The binder covers a stretch of loops on a DUF285 domain-containing protein from Phocaeicola, where hydrophobic side chains lie among exposed backbone groups and polar residues. It is a 94-residue minibinder that meets this surface with its second and third helices. Every structure here, and every gain, loss or tie, is a computational estimate rather than a measurement.

Target sequence: MSKLYKPGSLKELRELVNNETVCLGDIDTSLITDMSWLFCDSKRTDFDGLETWDTSHVTTMERMFLRAKYFNHPIGNWDVSSVTNMECIFCGCSNFISR

Starting binder: DEARADFREFIEELREFAREYGGPYRSEDESPEEFQEKLDEIFDRFIRKYRPQLSPAVRQMLFILQVTFFQAIKSGRPIDLDFVFTLKELIEAQ

Co-folded model of the target and the binder:
Amino acid sequence: MSKLYKPGSLKELRELVNNETVCLGDIDTSLITDMSWLFCDSKRTDFDGLETWDTSHVTTMERMFLRAKYFNHPIGNWDVSSVTNMECIFCGCSNFISR
Amino acid sequence: DEARADFREFIEELREFAREYGGPYRSEDESPEEFQEKLDEIFDRFIRKYRPQLSPAVRQMLFILQVTFFQAIKSGRPIDLDFVFTLKELIEAQ
Repeated sequence: MSKLYKPGSLKELRELVNNETVCLGDIDTSLITDMSWLFCDSKRTDFDGLETWDTSHVTTMERMFLRAKYFNHPIGNWDVSSVTNMECIFCGCSNFISR
Repeated sequence: DEARADFREFIEELREFAREYGGPYRSEDESPEEFQEKLDEIFDRFIRKYRPQLSPAVRQMLFILQVTFFQAIKSGRPIDLDFVFTLKELIEAQ
């Protein structure tokens, strides 16, 4: 129902996503306009809830997942109509699931 | 014009990428990581050049396309070329 956190800046958002005890789905991102580099070099293996993020006000996702080795989560539903910079959003996501 | 020509070349690069990735003669030396690097280059080259000129609708469609290719590679699944063609036509209609 309601989300537990409502960060007002990229700095606050980054602190939340780097906190191991915070579920990404508990974060209300509706105030965020900048997500650049957010998961850069992330070692997270669980991105549950990321698909629920409100991205409609985000203007940049530049290198958002740069070298996020384990990132593979469905985000195709995101509204990125306001995003004007997606440069290298998935660059260096090199650890693929082995079979 | 230049933008339309570059877009057609971009789409051709994606089609060739999809054929190579899903083809029966896929190189034994090419890992999923190498395919991801190729994909990043294709998208980044086009997006970087046309970033200020793309409409919101086109940016949304390119994002969906990029996510589709990315997830297919990460999951080891074939790329849906019918979907690529559909998005190409929607973008050209813009």

Swaps are always in the binder. Each design is built on and compared with the reference, the best design so far, which at first is the starting binder.

What does R51→P + P56→N + Q60→M + V67→L do? Computed binding drops sharply, leaving no reliable pose. In the reference, R51 forms a salt bridge with target E87, P56 touches target S81, Q60 hydrogen-bonds to the target backbone, and V67 rests on target I75 and F90. Proline may distort helix 2, and methionine cannot replace glutamine's hydrogen bonds.

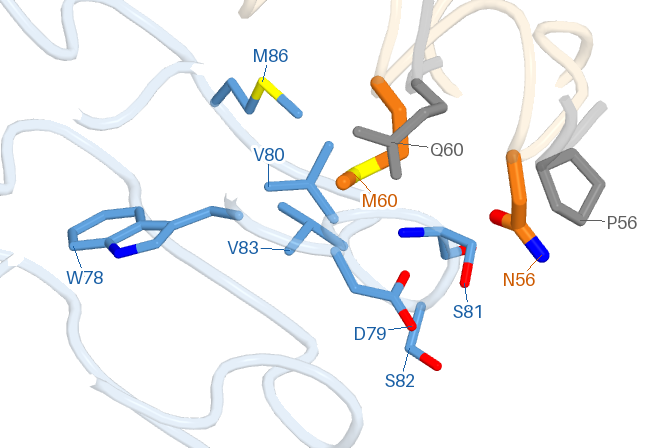
Q60→M and P56→N overlaid on the reference pose near target W78 to V83, with old side chains gray, new ones orange and target residues blue. Dashes in these pictures mark polar contacts in a single prediction; the text goes by what most predictions agree on, which may be fewer bonds.

How does P32→L + Q60→I fare? It ranks far worse, with no dependable placement. P32 has no lasting target contact, while Q60 bonds to the backbone of target W78, V80 and S81. Losing that amide is the likelier cause, though the swaps are not separated.

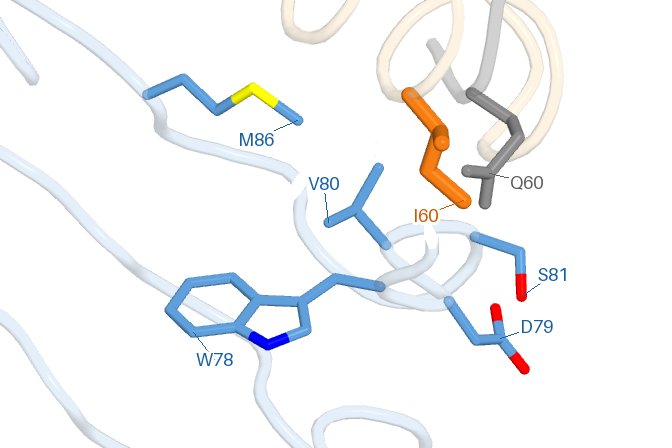
Q60→I overlaid on the reference pose near target W78 to S81.

What about Y50→H + P52→A? It is predicted to improve binding and becomes the reference. Neither position keeps a target contact before or after, and binder R51 loses its packing against target T84, so contacts do not explain the gain. Alanine may suit helix 2 better than proline.

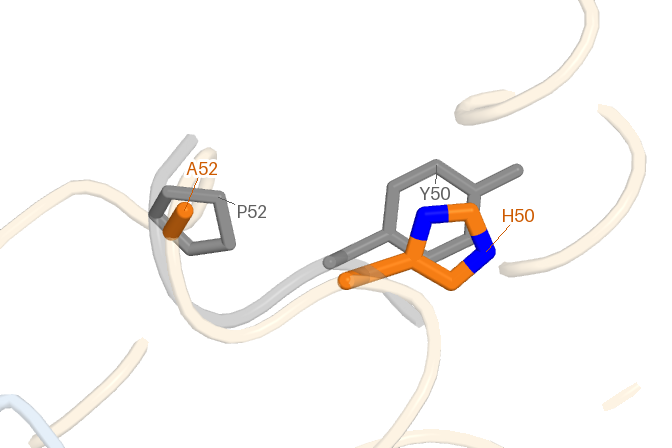
Y50→H and P52→A, with no target residue close enough to draw.

What follows from E37→K + D40→P + R59→F + F70→M? Computed binding falls steeply and the pose becomes uncertain. E37 has no steady contact, but D40 touches target C91, R59 bonds to the backbone of target S81 and V83, and F70 lies against target F71, F90 and C93. A proline within the helix, lost hydrogen bonds or a lost ring could each be responsible.

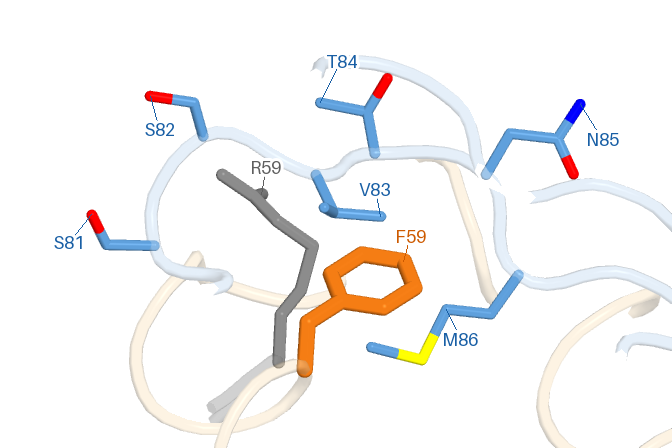
R59→F near target S81 to M86.

How does F63→W + F70→L compare? It ranks far worse and finds no clear pose. F63 sits among target I75, W78, V80 and M86, a hydrophobic patch next to the one under binder F70. Tryptophan may crowd the first, or leucine may underfill the second.

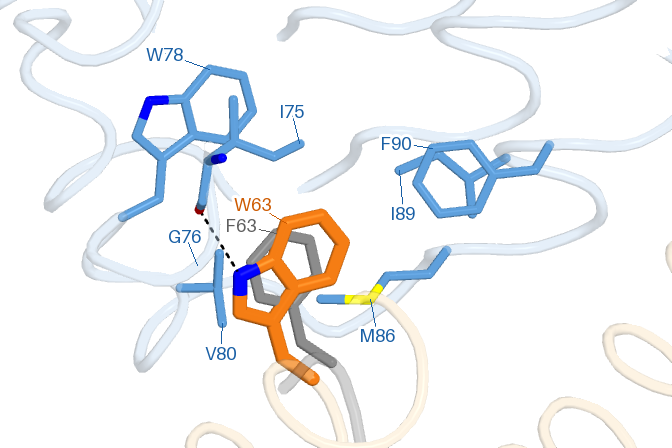
F63→W near target I75, W78, V80 and M86.

And D44→L + F63→L? This is predicted to impair binding severely, with no trustworthy pose. Leucine removes D44's negative charge from beside target E87, which might be expected to help, but it also replaces the broad ring of F63 with a smaller surface.

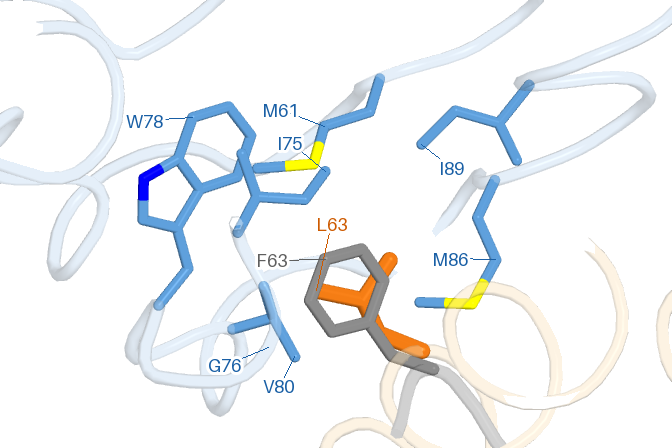
F63→L near target I75, W78, V80 and M86.

What happens with Q66→K + F70→Y? Computed binding goes far down, and the placement is unresolved. Both original residues lie against target F90, so a new charge and a new hydroxyl may be costly to bury there.

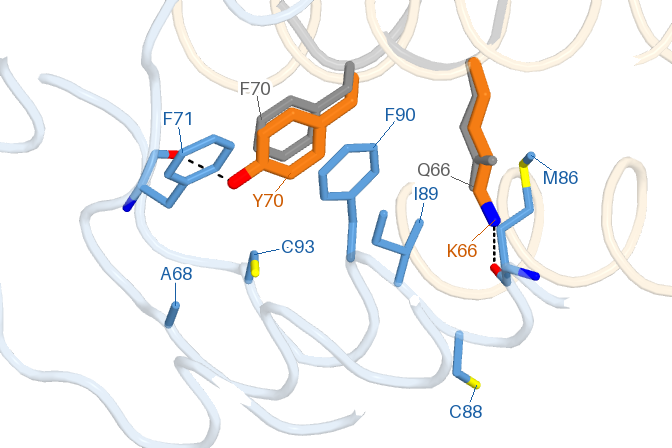
F70→Y and Q66→K near target F71, F90 and C93.

Where does D40→S + Q60→R + F63→L + K74→N land? It ranks far worse, without a settled pose. The swaps disturb D40's contact with target C91, Q60's backbone bonds, F63's hydrophobic seat and K74's bonds to the backbone of target K69 and C93. No single swap can be blamed.

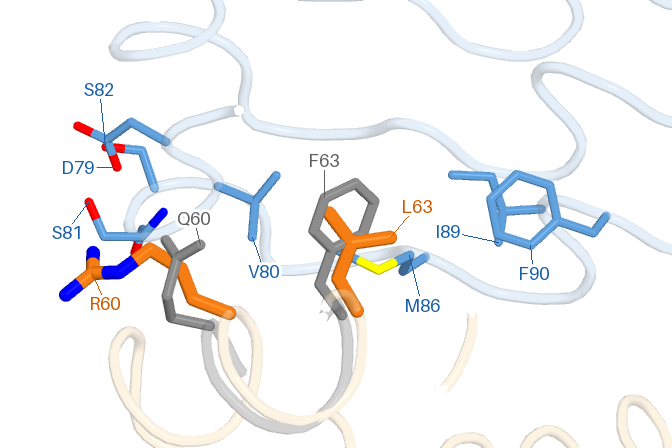
F63→L and Q60→R overlaid on the reference pose near target V80, S81 and M86.

What comes of E33→K + R48→N + R59→P + F63→S? It is predicted to impair binding greatly, and no convincing complex forms. E33 lies along target S94 to F96, and R48 pairs with target E87. That salt bridge goes, along with R59's hydrogen-bonding group and F63's ring, while proline probably strains helix 3.

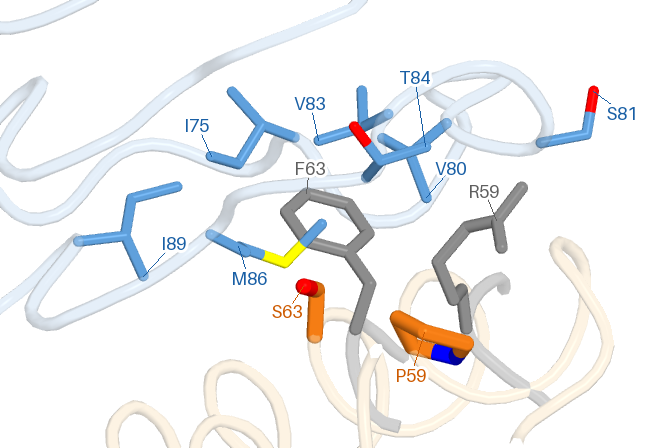
F63→S and R59→P overlaid on the reference pose near target I75, V80, S81 and M86.

How about E33→Q + R59→E + F63→Y + V67→L? It ranks far worse, with the pose in doubt. Glutamate cannot donate R59's hydrogen bonds to the target backbone, and leucine may be too large for V67's place against target I75 and F90. The effects of the swaps at 33 and 63 cannot be separated from these.

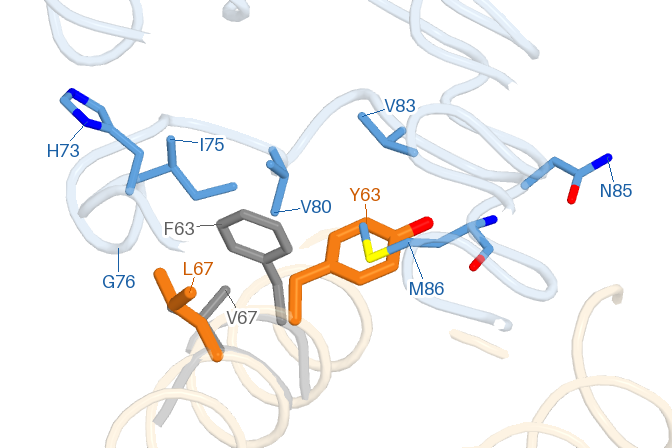
F63→Y and V67→L overlaid on the reference pose near target I75, V80 and M86.

What does R51→L + Q71→N bring? Computed binding goes up, and both swaps are kept. L51 gives up arginine's hydrogen bond to target N85 and salt bridge with target E87, and instead packs along target T84, N85 and M86. Binder A52 now also touches target T84. The shorter N71 trades a bond to the backbone of target H73 for one to target N72. Closer nonpolar packing may outweigh the lost polar contacts.

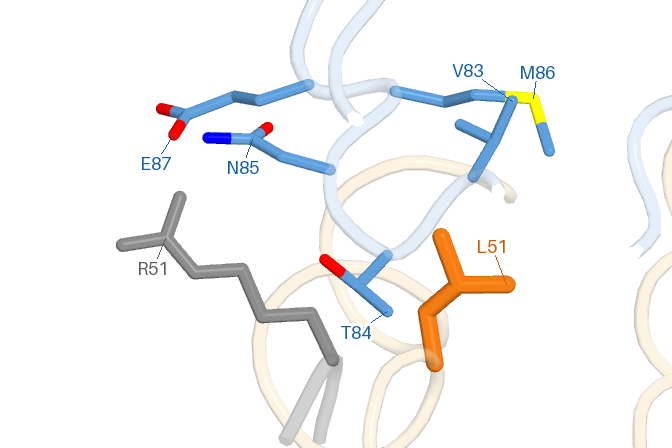
R51→L near target T84 to E87.

How does F63→D + I73→D rank? Far worse, with no credible pose. F63 fills the patch around target W78, and I73 touches target F96. Charged aspartates are probably poor partners for both hydrophobic surfaces.

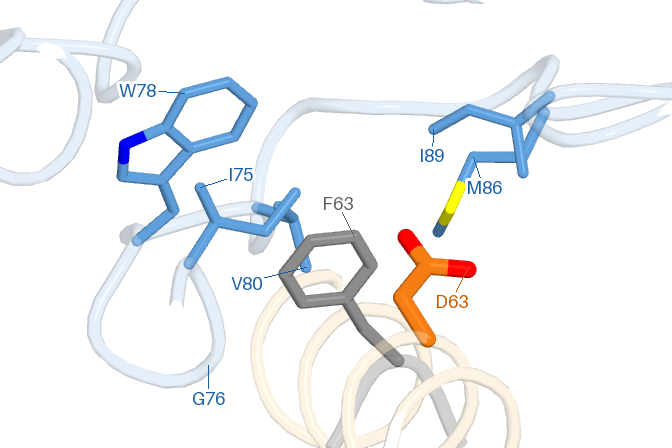
F63→D overlaid on the reference pose near target I75, W78, V80 and M86.

What is the effect of D44→N + Q66→H? It is predicted to improve binding and is carried forward. N44 keeps aspartate's packing and backbone bond with target C88, H66 still lies on target F90, and binder N71 gains a bond to the backbone of target H73. Removing a negative charge near target E87 may help, as may setting a ring against target F90.

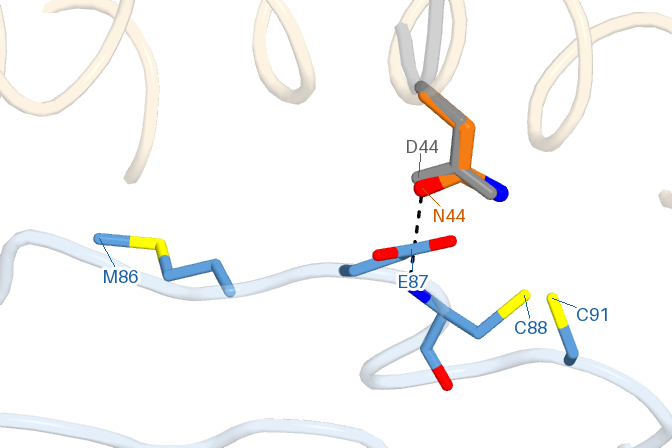
D44→N near target E87, C88 and C91.

And L51→G + F63→V? Computed binding plunges, and no firm pose remains. Glycine removes the side chain covering target T84 to M86, and valine has much less reach than F63. Both probably leave gaps around target M86.

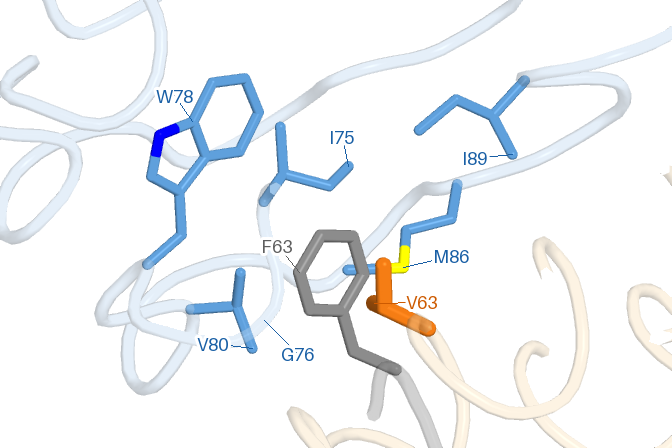
F63→V near target I75, W78, V80 and M86.

What changes with E30→R + E33→F + F63→Y + K74→R? It ranks about the same, so the reference stands. Y63 keeps phenylalanine's contacts, touches target G76 and bonds to the backbone of target I75. R74 still bonds to the backbone of target K69 and C93, exchanging target N95 for F71. F33 touches target S94 as glutamate does, and position 30 stays off the interface. Tyrosine can evidently fit at 63, so the earlier loss with it probably involves the accompanying swaps.

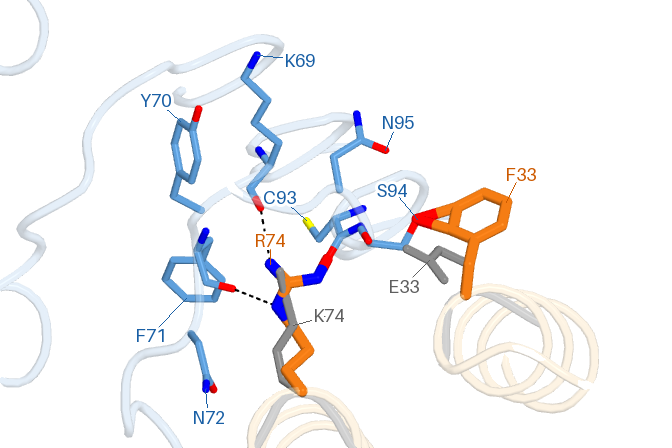
K74→R and E33→F near target K69, F71, C93 and S94.

What about R59→K + F63→Y? Computed binding is essentially unchanged, and neither swap is kept. K59 preserves the bonds to the backbone of target S81 and V83 and adds packing, while Y63 again bonds to target I75. Binder V67 gains contact with target G76, and binder P56 loses target S81. The extra contacts bring no net benefit.

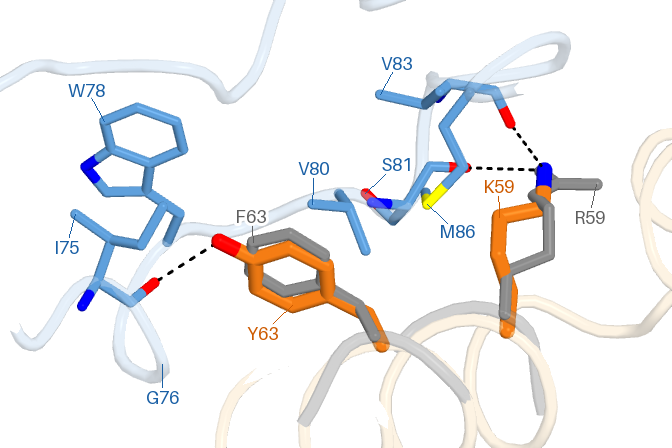
F63→Y and R59→K near target I75, G76, S81 and V83.

How does L65→A + S75→E + E89→A + I91→F do? It ranks better and becomes the reference. Only position 75 has a steady target contact: glutamate keeps serine's hydrogen bond to target N72 and also packs against it. That may contribute, but the other swaps could act through the binder's own fold.

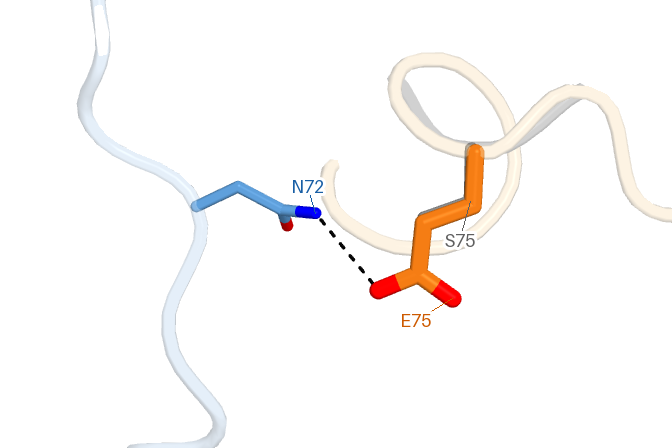
S75→E beside target N72.

Which design is best overall? This last one, which ranks far better than the start and has a confidently predicted interface. It carries Y50→H + P52→A + R51→L + Q71→N + D44→N + Q66→H + L65→A + S75→E + E89→A + I91→F.

Final binder: DEARADFREFIEELREFAREYGGPYRSEDESPEEFQEKLDEIFNRFIRKHLAQLSPAVRQMLFIAHVTFFNAIKEGRPIDLDFVFTLKALFEAQ

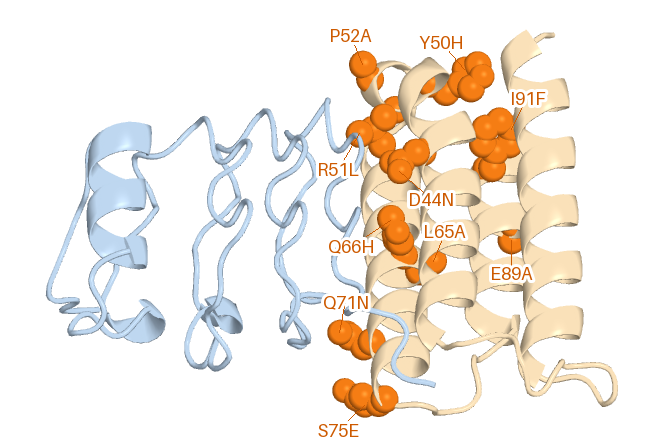
The final complex, with the target pale blue, the binder pale orange and side chains that differ from the start as orange spheres.

So what does this target want from a binder? The predictions favor a hydrophobic center on helix 3: phenylalanine or tyrosine at 63 against target I75, W78, V80 and M86, with V67 and F70 toward target F90 and H66 alongside. Around it, they favor side chains that hydrogen-bond to exposed target backbone, namely glutamine at 60 and arginine or lysine at 59 and 74, with N71 and E75 meeting target N72. On helix 2, the favored design has leucine at 51 over target T84 to M86, R48 paired with target E87, and a neutral amide at 44.

The predictions disfavor designs with prolines inside these helices, smaller, charged or much larger residues at 63, or replacements for Q60, V67 or F70. Every swap comes with others, however, so these preferences are inferred from combinations.